A protein surface that mixes oily side chains with charged groups and loop backbone poses a double problem: a binder must bury the hydrophobic parts while giving partners to the polar groups it takes out of water. The target here is a DUF1659 domain-containing protein from Bacillota, and the binder is an antibody Fv.

Target sequence: MAVSTEIVRSQLQLVLENGQDEKGNTIFRTKSFNNIKITASEDQLYRVATAMAPLQQHLLYAVERNDNSILIDL

Starting design: VH: EVQLVESGAEVKKPGASVKVSCKASGYTFTDDVITWVRQAPGQGLEWMGWINRDEGYSNYAQRLQGRVTMTTDTSTSTAYMELRSLRSDDTAVYYCARYYIDLETPVSVGLDPWGQGTLVTVSS VL: DIQMTQSPSSLSASVGDRVTITCRASQSVYSNLNWYQQKPGKAPKLLISAASYLHSGVPSRFSGSGSGTDFTLTISSLQPDDFATYYCQQMFYITWTFGQGTKLEIK

All structures and outcomes below are computed predictions for the interface, not measurements. Binder residues are marked VH or VL and numbered sequentially along each chain, without an antibody numbering scheme.

## Mutant 1: across the VH loops

VH takes tyrosine in place of Asp31, glutamate in place of Trp50, glutamate in place of Asp54 and phenylalanine in place of Ile101. The starting design has no reliable placement on the target, so its contacts are unknown. The mutant is predicted to be a worse binder. It also docks uncertainly, leaving the loss unexplained.

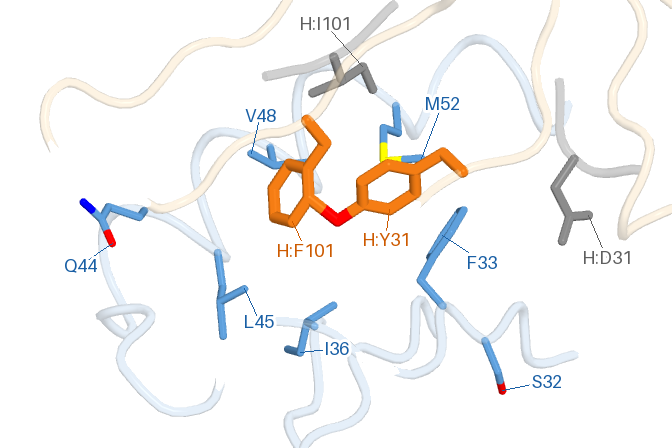
Phenylalanine in place of VH Ile101 and tyrosine in place of VH Asp31, with old side chains gray, new ones orange and target residues, including Phe33, Val48 and Met52, blue. In every panel, a dashed line is a polar contact in that particular model; the text follows the consensus of the predictions, so the two can differ.

## Mutant 2: CDR-H2 and CDR-H3

VH takes threonine in place of Asn52, lysine in place of Leu103, aspartate in place of Glu104 and leucine in place of Val109. The predicted binding call is a loss, again without trustworthy contacts to interpret.

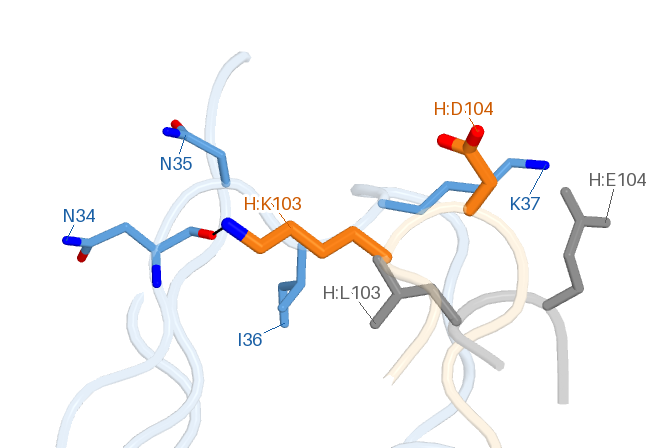
Lysine in place of VH Leu103 and aspartate in place of VH Glu104 near target Asn34 to Lys37, with the old binder overlaid on the new pose.

## Mutant 3: VH position 55

Histidine in place of VH Glu55 makes for a worse predicted binder. Neither model settles well enough to suggest why, and the starting design remains the current lead.

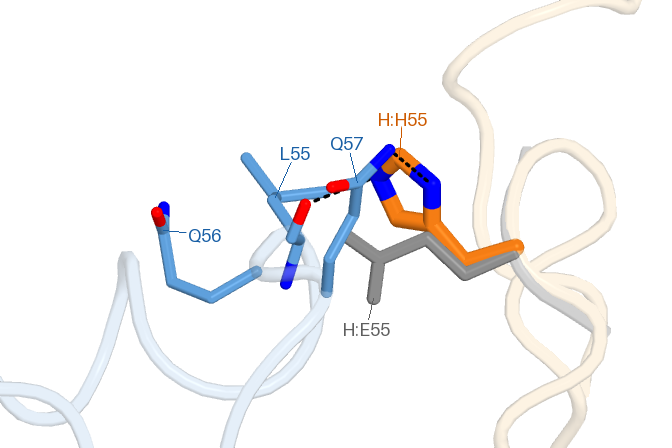
Histidine in place of VH Glu55 near target Leu55, Gln56 and Gln57, with the old binder overlaid on the new pose.

## Mutant 4: CDR-H3 and CDR-L3

Next come phenylalanine in place of VH Leu103, proline in place of VH Val107 and glutamine in place of VL Phe92. The prediction is enhanced binding, and this becomes the current lead.

A definite pose emerges. VH Phe103 nestles among target Leu12, Phe33, Ile36 and Leu45, VH Pro107 rests against target Ala40, Gln44 and Leu45, and VL Gln92 grazes target Thr50 and Ala51. The aromatic ring plausibly fills a hydrophobic pocket while proline stiffens the loop, though no substitution is tested separately.

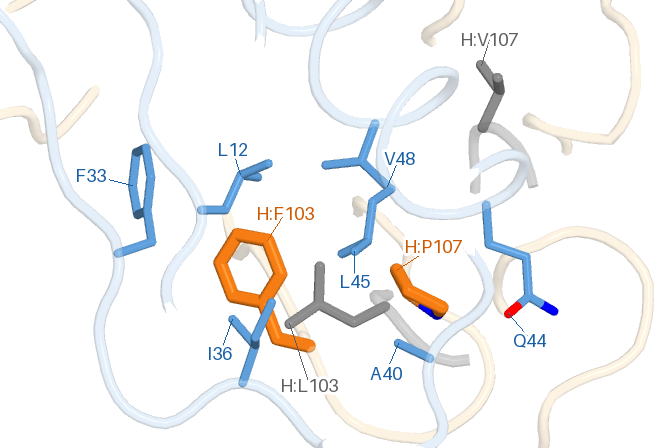
Phenylalanine in place of VH Leu103 and proline in place of VH Val107, with target Leu12, Phe33, Ile36 and Leu45.

## Mutant 5: VH positions 52, 55 and 99

VH takes threonine in place of Asn52, leucine in place of Glu55 and threonine in place of Tyr99. In the current lead, VH Asn52 hydrogen-bonds to the target Leu55 backbone, VH Glu55 pairs with target Arg29 and Lys31 and bonds to the Gln57 backbone, and VH Tyr99 lies against target Met52 and Leu55.

Much predicted affinity is lost, and the pose becomes uncertain. Disturbing polar anchors and aromatic packing together is the likely cause.

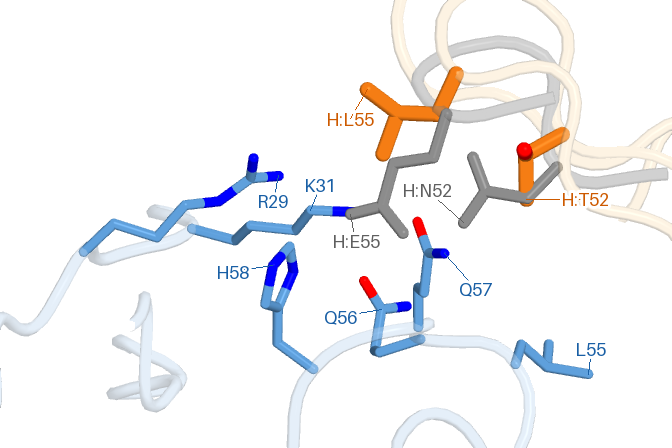
Leucine in place of VH Glu55 and threonine in place of VH Asn52, overlaid on the earlier pose near target Arg29, Lys31, Leu55 and Gln57.

## Mutant 6: VH position 109

This mutant has isoleucine in place of VH Val109, which only brushes target Val48. It is predicted to bind more strongly than the current lead and replaces it.

The extra carbon brings firm contact with target Val48. That fit apparently outweighs the loss of salt bridges from VH Asp31 to target Lys31 and from VH Glu104 to target Lys37.

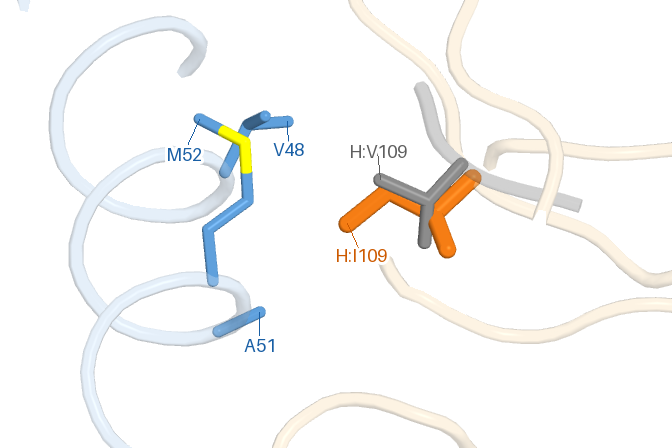
Isoleucine in place of VH Val109, with target Val48, Ala51 and Met52.

## Mutant 7: VH positions 50 and 57

VH takes tyrosine in place of Trp50, which covers target Pro54 and Leu55, and lysine in place of Tyr57, which lies along target Leu55 to Gln57. The mutant is a better predicted binder, and both substitutions are kept.

VH Tyr50 still meets target Leu55 and hydrogen-bonds to the Pro54 backbone, while VH Lys57 bonds to the backbone of target Pro54 and Gln56. Elsewhere, VH Glu55 regains a salt bridge to target Lys31, and VH Phe103 reaches target Met52. Carbonyls at this helix end probably favor hydrogen-bond donors over packing alone.

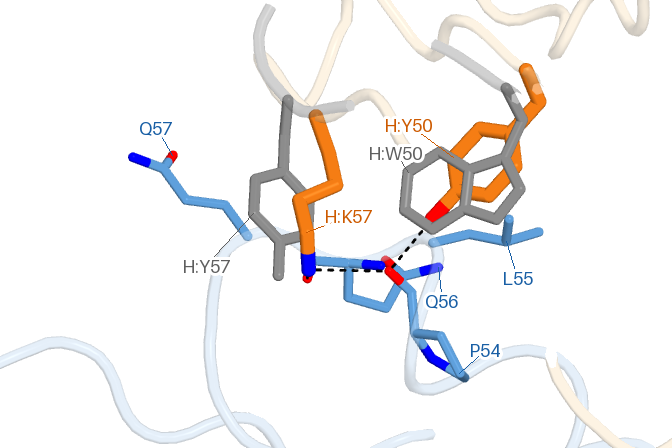
Lysine in place of VH Tyr57 and tyrosine in place of VH Trp50, with target Pro54 to Gln57.

## Mutant 8: VH position 104

The substitution is lysine in place of VH Glu104, which leans on target Asn35. The predicted call is a large loss.

The lysine only skims target Asn35 and Lys37. Weaker packing and repulsion from target Lys37 may both contribute in this particular loop setting.

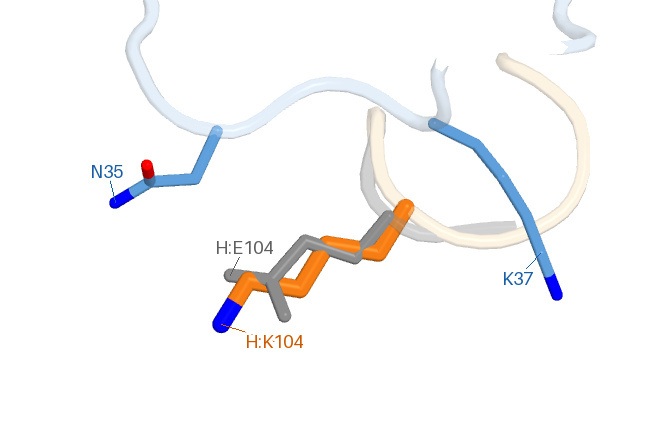
Lysine in place of VH Glu104, with target Asn35 and Lys37.

## Mutant 9: VH positions 50, 55 and 105

VH takes proline in place of Tyr50, glycine in place of Glu55 and valine in place of Thr105. The tyrosine holds target Pro54 and Leu55, the glutamate engages target Arg29, Lys31, Gln56 and Gln57, and the threonine grazes target Lys37.

The set makes for a far worse predicted binder with no dependable pose. Proline and glycine cannot supply the former side-chain bonds and may also distort CDR-H2.

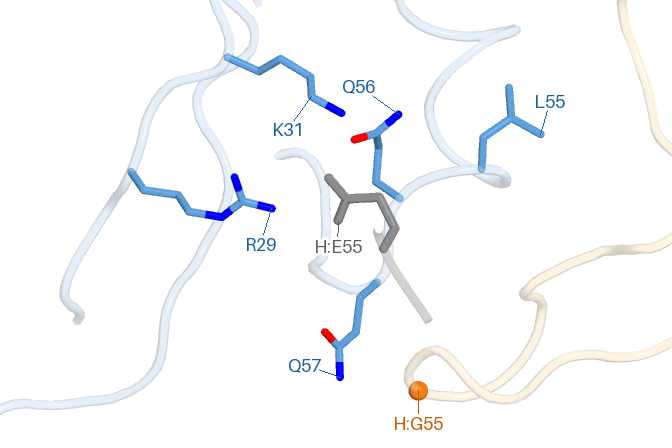
Glycine in place of VH Glu55, overlaid on the earlier pose near target Arg29, Lys31 and Gln57.

## Mutant 10: VH position 50 and the VL loops

Here we have phenylalanine in place of VH Tyr50, leucine in place of VL Tyr30 and phenylalanine in place of VL Met91. The old residues respectively bond to target Pro54, rest on target Arg47 and brush target Ala51.

The prediction is sharply reduced binding, and placement becomes unreliable. Losing the VH Tyr50 hydroxyl may matter, but so may either VL substitution.

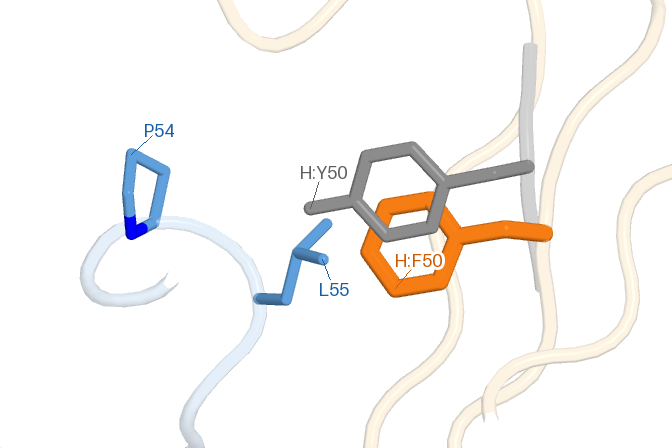
Phenylalanine in place of VH Tyr50, with target Pro54 and Leu55.

## Mutant 11: VH positions 55, 57 and 99

VH takes tyrosine in place of Glu55, tyrosine in place of Lys57 and leucine in place of Tyr99. The old residues provide salt bridges to target Arg29 and Lys31, bonds to the target backbone at Pro54, Gln56 and Gln57, and packing against target Leu55. Predicted affinity falls steeply.

VH Tyr55 lies against target Gln57, while VH Tyr57 and Leu99 make only glancing contact. New links from VH Asp31 to target Lys31 and from VL Asn32 to the target Arg47 backbone apparently cannot offset the lost CDR-H2 bonds.

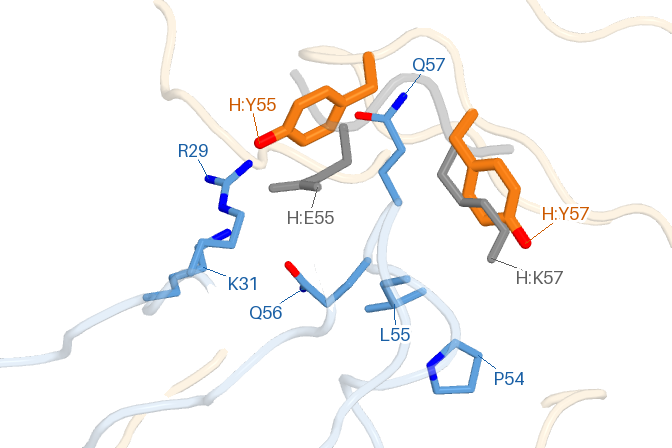
Tyrosines in place of VH Lys57 and Glu55, with target Arg29, Lys31 and Pro54 to Gln57.

## Mutant 12: VH position 50 and VL position 94

This mutant has glutamate in place of VH Tyr50 and proline in place of VL Ile94, both of which contact target Pro54. It is predicted to bind far less strongly than the current lead.

VH Glu50 still touches target Leu55 and VL Pro94 still meets target Pro54, but the tyrosine's hydrogen bond is gone. VL Gln92 also loses its bond to the target Arg47 backbone, and VL Trp96 leaves target Leu55. A carboxylate cannot donate to a carbonyl, which probably contributes.

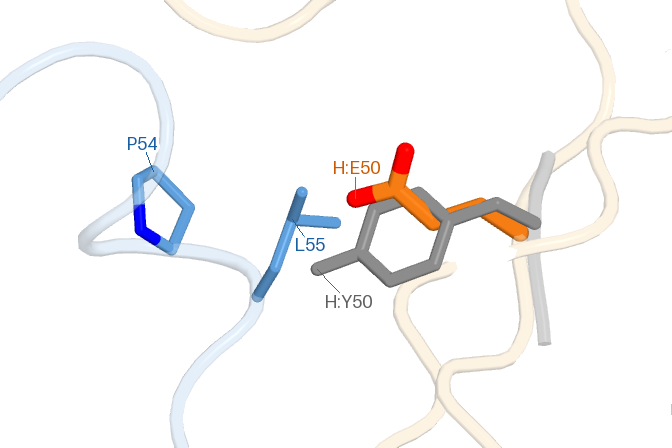
Glutamate in place of VH Tyr50, with target Pro54 and Leu55.

## Mutant 13: VH position 55 and CDR-H3

VH takes histidine in place of Glu55, valine in place of Tyr99, lysine in place of Glu104 and valine in place of Pro106. On the target, the old residues respectively pair with Arg29 and Lys31, cover Leu55, lean on Asn35, and skim Lys37 and Gln44. The mutant is a better predicted binder and becomes the current lead.

VH His55 bonds to the backbone of target Leu55 and Gln57. VH Asp31 picks up target Lys31 and Gln56, and VH Ile109 settles against target Ala51. VH Val99 has no stable contact, and VH Lys104 and Val106 touch only lightly. The reorganized polar network may explain the gain. Context evidently matters, since VH His55 and Lys104 each fare worse alone in earlier backgrounds.

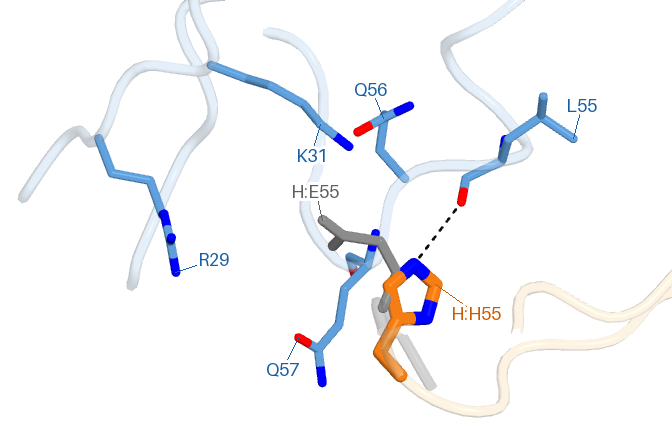
Histidine in place of VH Glu55, with target Arg29, Lys31 and Leu55 to Gln57.

## Mutant 14: CDR-H2, CDR-H3 and CDR-L1

The substitutions are serine in place of VH Asn52, valine in place of VH Ile101, threonine in place of VH Ser108 and histidine in place of VL Asn32. The asparagines bond to the target backbone at Leu55 and Arg47 respectively, the isoleucine meets target Met52, and the serine grazes target Val48. The predicted call is a large loss.

VH Val101 and Thr108 keep similar contacts, but VH Ser52 scarcely reaches target Leu55, and VL His32 lies against target Arg47 and Val48 without bonding. VH Asp31 and His55 lose hydrogen bonds too, suggesting an interdependent network.

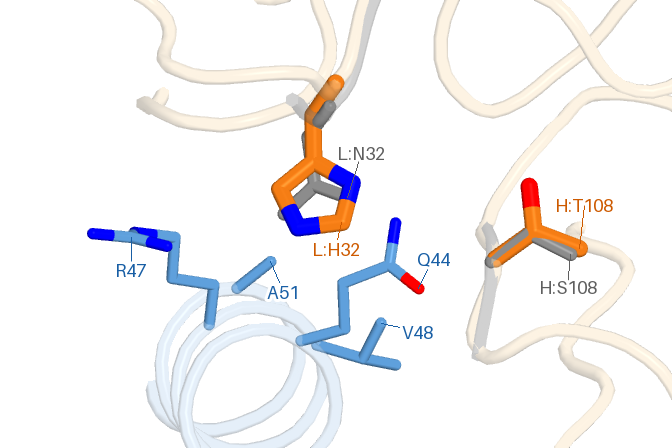
Histidine in place of VL Asn32 and threonine in place of VH Ser108, with target Gln44, Arg47, Val48 and Ala51.

## Mutant 15: VH positions 33, 54 and 100

VH takes proline in place of Val33, glutamate in place of Asp54 and phenylalanine in place of Tyr100. Only the valine has a consistent contact, with target Leu55. The set makes for a worse predicted binder.

Contacts at these positions are unchanged, but VH Asp31 loses its bond to target Gln56, and VH Lys57 its bond to target Pro54. A small loop shift could be responsible.

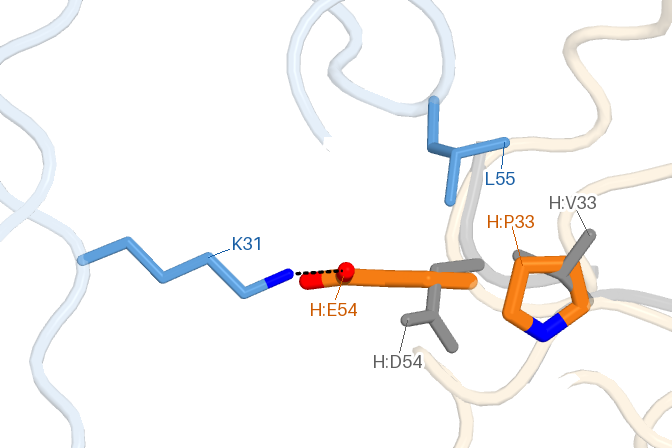
Proline in place of VH Val33 and glutamate in place of VH Asp54, with target Lys31 and Leu55.

## What the predictions favor

The best design is mutant 13, which also carries the substitutions of mutants 4, 6 and 7. It is predicted to bind far better than the start, with moderate confidence in its interface.

Final design: VH: EVQLVESGAEVKKPGASVKVSCKASGYTFTDDVITWVRQAPGQGLEWMGYINRDHGKSNYAQRLQGRVTMTTDTSTSTAYMELRSLRSDDTAVYYCARVYIDFKTVPSIGLDPWGQGTLVTVSS VL: DIQMTQSPSSLSASVGDRVTITCRASQSVYSNLNWYQQKPGKAPKLLISAASYLHSGVPSRFSGSGSGTDFTLTISSLQPDDFATYYCQQMQYITWTFGQGTKLEIK

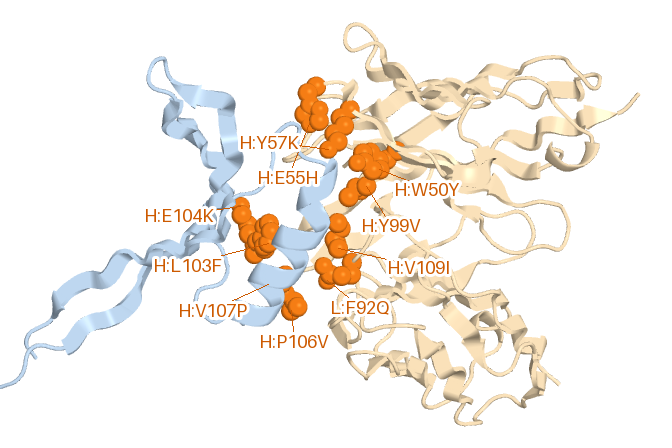
The final complex, with the target pale blue, the binder pale orange and side chains that differ from the start as orange spheres.

The predictions favor a hydrophobic CDR-H3: an aromatic ring at VH 103 among target Leu12, Phe33, Ile36 and Leu45, proline at VH 107, and isoleucines at VH 101 and 109 along the helix. Only VH Ile109 shows its benefit in isolation.

Around target Pro54 to Gln57, they favor backbone hydrogen bonds from VH Tyr50, Asn52, His55 and Lys57, with VH Asp31 pairing with target Lys31. VH Val33, VL Ile94 and VL Trp96 pack around target Pro54 and Leu55, while VL Tyr30, Asn32 and Gln92 hold target Arg47.

They disfavor replacing those donors with nonpolar or shorter side chains, placing an acid at VH 50, and reversing the charge at VH 104 on its own. Most of this evidence comes from combined substitutions, so each preference may depend on its neighbors.